Target, an addiction module antidote protein from Cyanophyceae (possibly one domain of it): MSKKLRNHDEVVFEQLLNPEMAKAYLDVALEEYEQDGDLGFFLEALRNVVEARSGMTSLAEKTGLNRQNLYRVLSPEGNPELRTISLILHHLGYRLSVQPIQS

Starting minibinder, 81 residues: HLPDLSGLSVKEIQEELEKFAERMGMDAVAIHRAFAIASRRETREEYLEVAKEELREVDPDFNEEMEEFLENYVEALAEAN

In silico complex, binder last:
Amino acid sequence: MSKKLRNHDEVVFEQLLNPEMAKAYLDVALEEYEQDGDLGFFLEALRNVVEARSGMTSLAEKTGLNRQNLYRVLSPEGNPELRTISLILHHLGYRLSVQPIQS
Amino acid sequence: HLPDLSGLSVKEIQEELEKFAERMGMDAVAIHRAFAIASRRETREEYLEVAKEELREVDPDFNEEMEEFLENYVEALAEAN
């Protein structure tokens, strides 16, 4: 049984099973990071997508990274290397790319 | 005259969203973005309202039938859990 707030979190979580929704979710998180510099929010969004689709244990096994270290680097206080972000995105079926800035 | 989403799996509910968007001429990318923007709200009511506001801003033809579908969509996802 879910509480009202838990039901909302479950709705968002279930949508992340859809790769197109997960992409939109990460894109929005990155846009917000560009606006306010809140890296922690983006890292939590990335963790949420990993948790919804494969789980942190599977990520650790596939990337060869320590599971405890993954939780630490994807925390709001984390500062993962770009290589780590790239590995996680590849695990999820995404890749890094650049977009021109629109003025 | 909306599709009945009761009893469907999460996957089937998401497929119904794609079919509805195609039928109504809505951009599915815009729908996903609207819900992504709304995802930070704390309640299901706020989540739905923000998503509708985002879609009204980008789709001048956004209408009551589309709003009703999105309400049913969010409810169905919550019940599928």

The site is a largely helical surface of the target, where nonpolar V11, V12, M21, A24, Y25, V28 and F41 lie among polar H8 and Q15 and acidic E14, E20, E31 and E32. The binder meets it mainly through helix 2 and the following loop, with help from its other three helices. Nothing here is measured: all structures and effects are predicted. Every change is made in the binder, starting from the best design so far, called the parent sequence.

The first mutant combines F35A and I37P in helix 2, where the old side chains rest on target M21 and V28, respectively. Our model suggests that the pair severely hinders recognition of the target. No reliable complex emerges. Alanine gives up nonpolar surface and proline tends to disrupt helices, so either could be responsible.

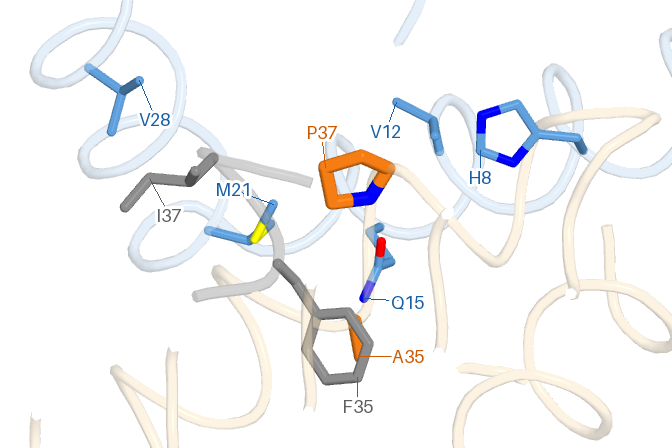
F35A and I37P overlaid on the parent pose near target M21 and V28, with old side chains gray, new ones orange and target residues blue. Only one of the repeated predictions is pictured each time, with dashes for its possible hydrogen bonds; only those that persist from model to model count as bonds in the text.

Next come A36L, R40K and L77E. A36 sits against target A24 and V28, loop residue R40 pairs with target E32 and leans on F41, and L77 in helix 4 covers target V11 and Q15. As a result, much predicted affinity is lost. The placement is uncertain; crowding at 36, shorter reach at 40 and charge beside a valine are all plausible causes.

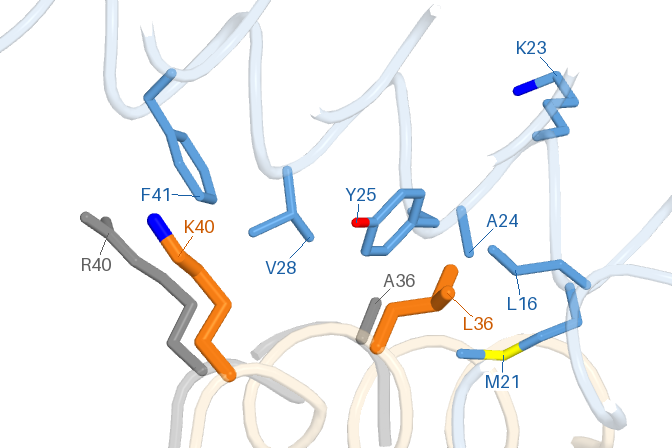
A36L and R40K overlaid on the parent pose near target A24, V28 and F41.

R44L replaces a helix 3 arginine that grazes target H8, and V74Y a helix 4 valine with no lasting contact. This mutant is expected to stick about as well as the parent sequence, which stays. L44 makes no stable contact, while Y74 hydrogen-bonds to target H8 and touches V11. Added contacts need not bring a net benefit.

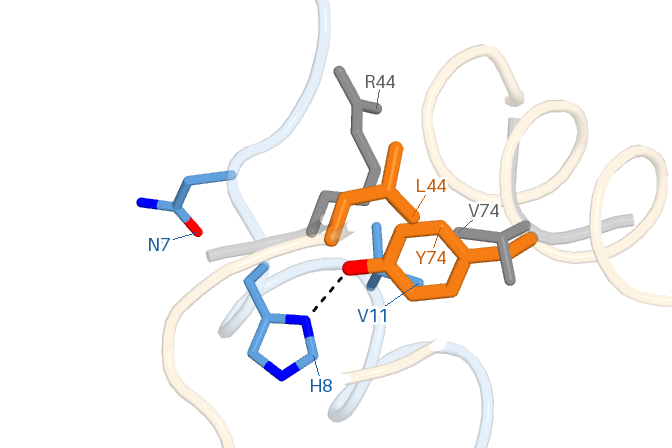
R44L and V74Y with target N7, H8 and V11.

T43D changes a loop threonine that brushes target H8. Should it be adopted, the model has the target held far more weakly. No dependable pose results, and so slight an original contact does not explain the drop.

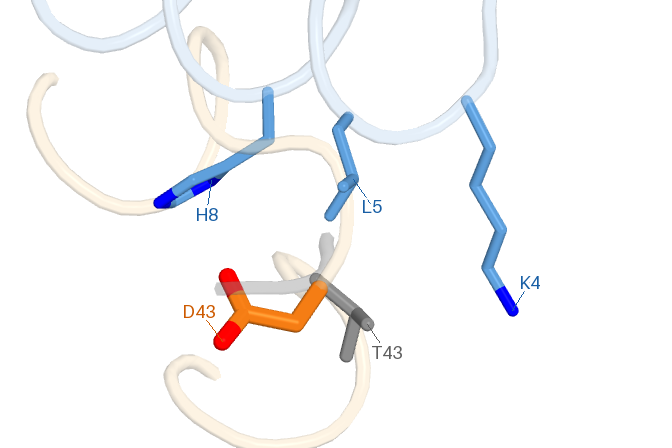
T43D overlaid on the parent pose near target K4, L5 and H8.

R40V replaces the arginine that reaches target E32 and F41. The predicted binding call is a large loss. The model cannot place this mutant reliably, probably because short, neutral valine supplies neither the salt bridge nor arginine's long packing surface.

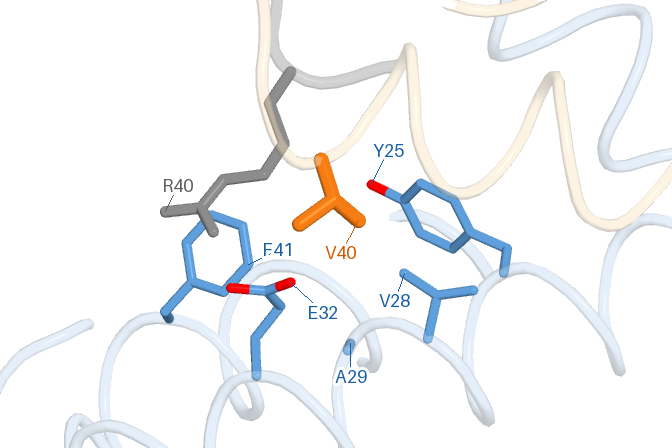
R40V with target E32 and F41.

H32N alters a helix 2 contact with target E20 and M21, and Y47W a helix 3 tyrosine that lies on target H8 and V12 and hydrogen-bonds to Q15. Modelled binding is impaired. N32 retains only target M21 and W47 only H8, so thinner contact at either position may be the cause.

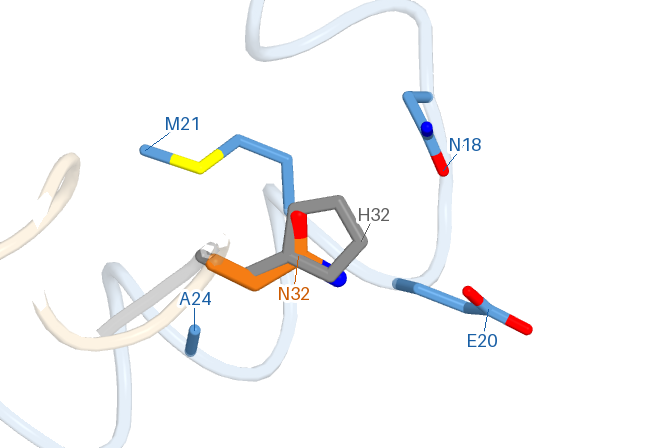
H32N with target E20 and M21.

H32K revisits the histidine beside target E20 and M21, together with R41I at a loop arginine that skims target H8. Our model suggests that these changes hinder recognition. The pose is unresolved, so there is no sign that lysine exploits the nearby acid.

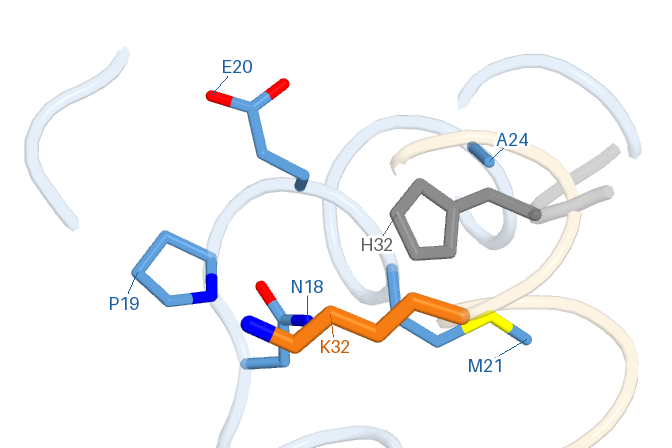
H32K overlaid on the parent pose near target E20 and M21.

E18F, S39V and R40N follow. E18 in helix 1 just reaches target N18, S39 in helix 2 meets target V12 and Y25, and R40 engages target E32 and F41. Computed affinity falls sharply, and no trustworthy complex forms. Losing the salt bridge would fit the R40V result, though the other changes may contribute.

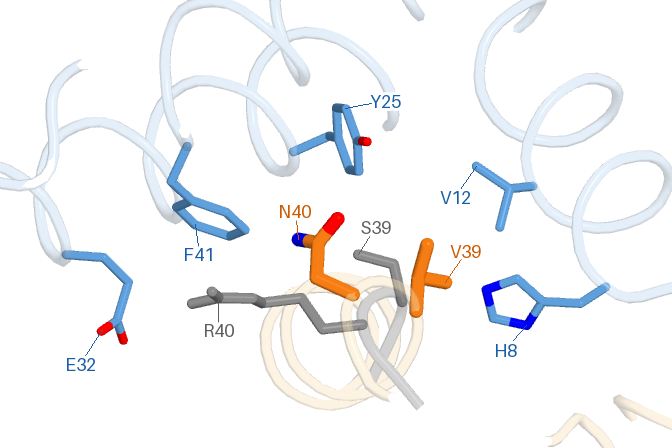
S39V and R40N with target V12, Y25, E32 and F41.

Q14S shortens a helix 1 glutamine lightly touching target E14, Q15 and N18. The binder bearing it is predicted to stick worse than the parent sequence. The pose shifts: S14 meets target V11, binder V10 gains target N7 and E10, and binder V29 gains target M21. Glutamine may help set the docking position.

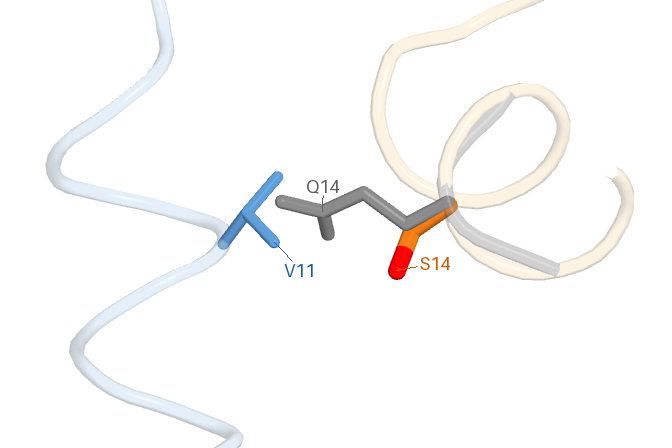
Q14S with target V11, the old binder overlaid on the new pose.

R33K changes the helix 2 partner in a salt bridge to target E31, and L77F the leucine over target V11 and Q15. With both adopted, the target is expected to be held more weakly. No clear pose separates the effects of altered charge geometry and a bulkier ring.

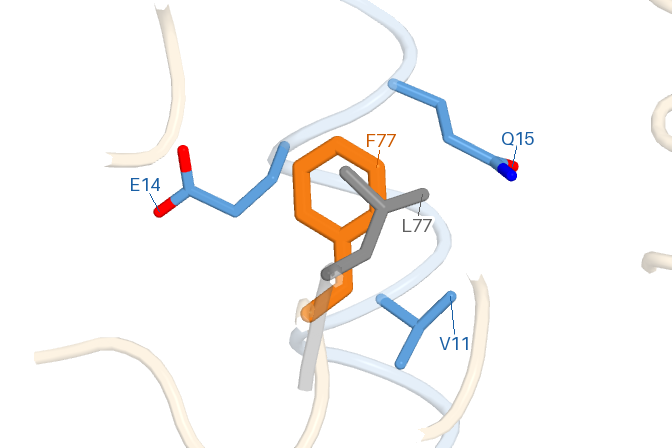
L77F with target V11, E14 and Q15.

E42R reverses a loop charge at the fringe of target L5 and H8, while Y47H replaces the tyrosine contacting target H8, V12 and Q15. The modelled call is a loss. Docking is uncertain, but histidine may be too short to do tyrosine's work.

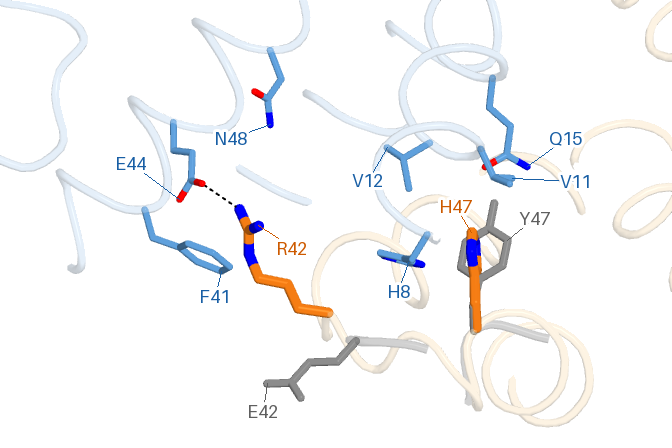
E42R and Y47H with target H8, V12 and Q15.

R41Y puts an aromatic ring in place of the loop arginine skimming target H8. Predicted binding is greatly improved, and this becomes the parent sequence. Y41 still only brushes that histidine, so the contacts do not explain the gain; a better-settled loop is one possibility.

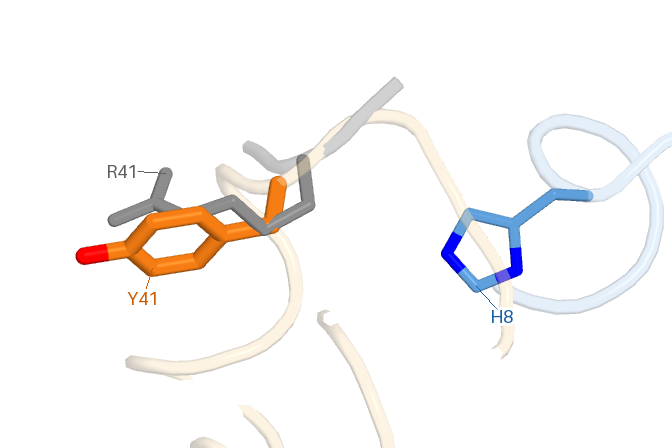
R41Y with target H8.

H32Y is paired with T43D. In this parent, H32 rests on target E20 and T43 grazes target H8. Our model suggests that the pair enhances recognition, and both are carried forward. Y32 spans target E20 and M21 and hydrogen-bonds to N18, while D43 has no lasting contact. Binder Q14 also bonds to target N18, and the backbones of binder S39 and Y41 to target H8, though binder F35 and A36 lose packing. Tyrosine's reach may help, but it is not tested alone, and the earlier T43D result suggests that background matters.

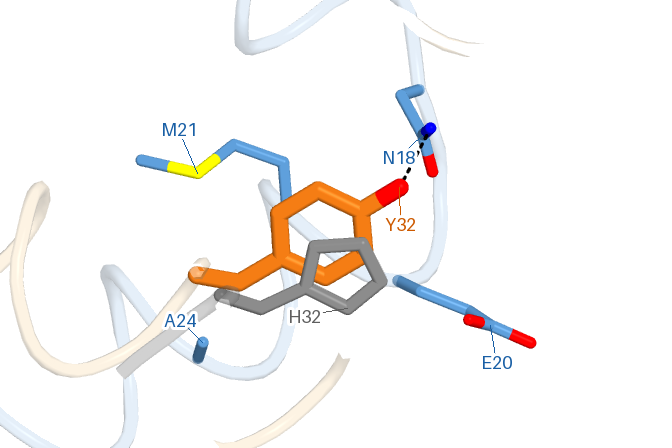
H32Y with target N18, E20 and M21.

Y32F removes the hydroxyl from the ring contacting target N18, E20 and M21, and F35L replaces a ring now only brushing target Q15 and M21. As a result, a great deal of predicted affinity is lost. The binder shifts, F32 moves onto target V12, Q15, M21 and Y25, and L35 loses steady contact. A purely nonpolar ring may favor this other placement.

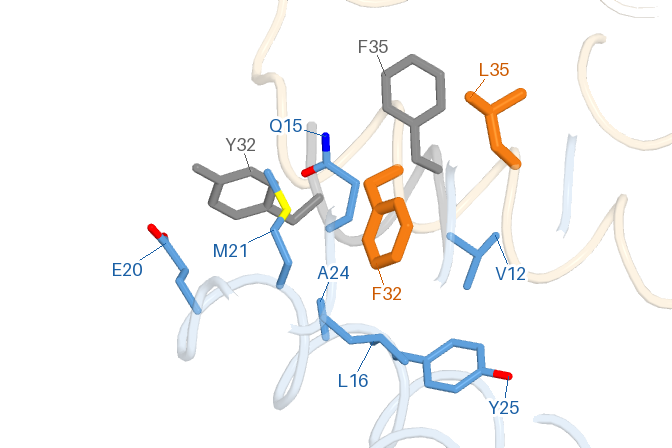
Y32F and F35L with target V12, Q15, M21 and Y25.

R33K returns at the salt bridge to target E31, now with S39F at the serine touching target V12 and bonding through its backbone to H8. This mutant is expected to stick worse than the parent sequence. Yet K33 keeps the bridge and adds target A24 and V28, while F39 keeps serine's contacts and adds target Q15, L16, M21 and Y25. The contacts do not account for the decline.

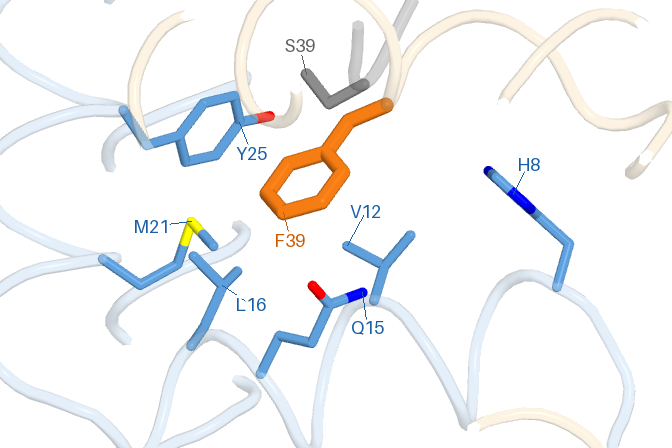
S39F with target H8, V12, Q15, L16, M21 and Y25.

F35L alone changes the ring at the edge of target Q15 and M21. Should it be adopted, the model has the target held about equally tightly, so the parent sequence stays. Leucine makes the same light contacts, which points to Y32F, alone or in combination, as the earlier problem.

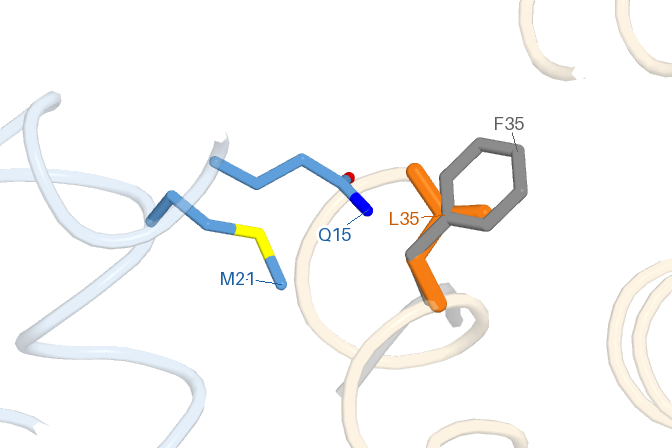
F35L with target Q15 and M21.

F35I changes that same ring near target Q15 and M21, and Y41E the tyrosine whose backbone bonds to target H8. The computed call is a large loss, with no credible pose. Given the R41Y result, removing tyrosine is a likely cause, although isoleucine is also less suited to a helix than leucine.

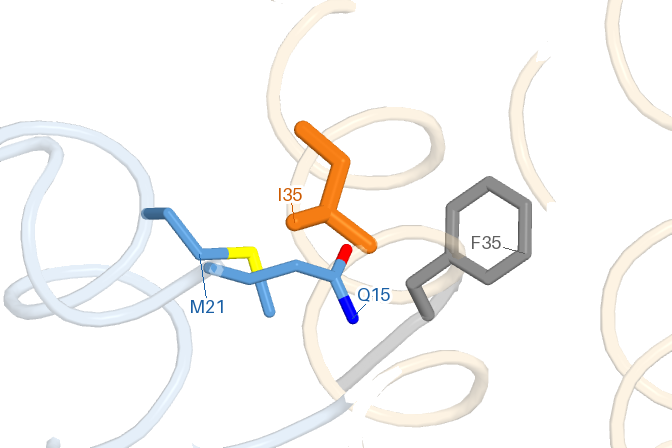
F35I overlaid on the parent pose near target Q15 and M21.

V10A trims a helix 1 contact with target E14, S39F again replaces the serine by target H8 and V12, and A51V enlarges a helix 3 residue without steady target contact. Predicted binding is improved, and all three are kept. A10 still meets target E14 and V51 remains out of contact. F39 again spreads across target V12, Q15, L16, M21 and Y25, and binder F35 regains target M21, though the hydrogen bonds to target N18 from binder Q14 and Y32 disappear. The ring plausibly fills a nonpolar patch, but its two appearances have opposite outcomes, so it cannot take sole credit.

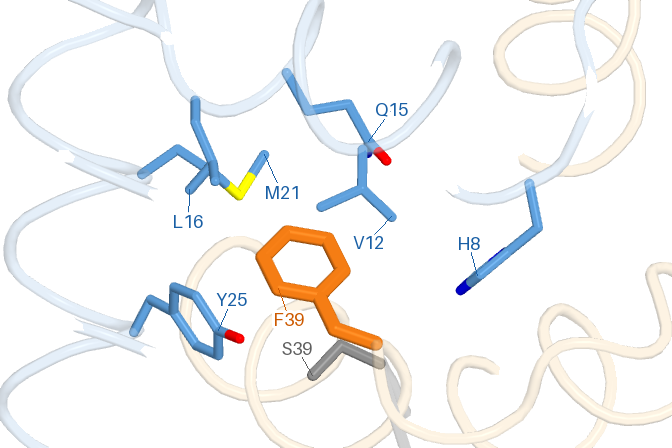
S39F with target H8, V12, Q15, L16, M21 and Y25.

This last mutant is the best overall, with a confidently modelled interface and far better predicted binding than the start. It carries V10A, H32Y, S39F, R41Y, T43D and A51V: HLPDLSGLSAKEIQEELEKFAERMGMDAVAIYRAFAIAFRYEDREEYLEVVKEELREVDPDFNEEMEEFLENYVEALAEAN

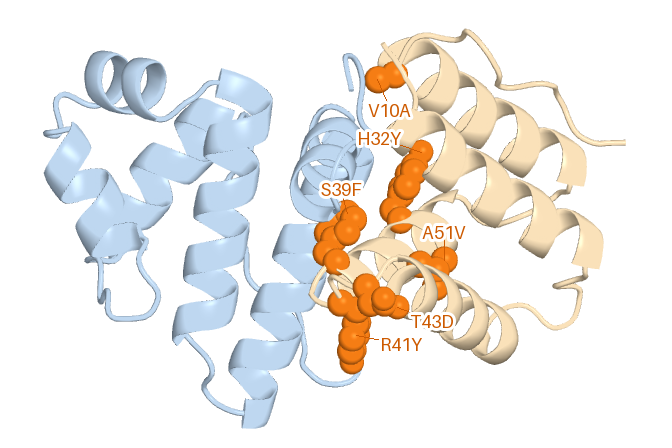
The final complex, with the target pale blue, the binder pale orange and the changed side chains as orange spheres.

For this target, the predictions favor a helix laid over its nonpolar patch, with small A36 and hydrophobic I37 against target V28, and phenylalanine or leucine at binder position 35 near target M21. F39 covers target V12, L16, M21 and Y25, though its benefit appears only alongside V10A and A51V. Binder arginines 33 and 40 answer target E31 and E32. Tyrosine is favored at binder position 32 beside target E20 and M21, and most clearly at 41 beside target H8. Binder Y47, Y73 and L77 surround target Q15, the tyrosines supplying hydrogen bonds, and binder Q14 is preferred to serine.

The predictions argue against valine at binder position 40 and, less directly, phenylalanine at 32. Proline in helix 2, lysine for either interface arginine, acids at 41 or 77 and replacements for Y47 are also best avoided, although these appear only in combinations. Extra contacts alone do not guarantee better predicted binding.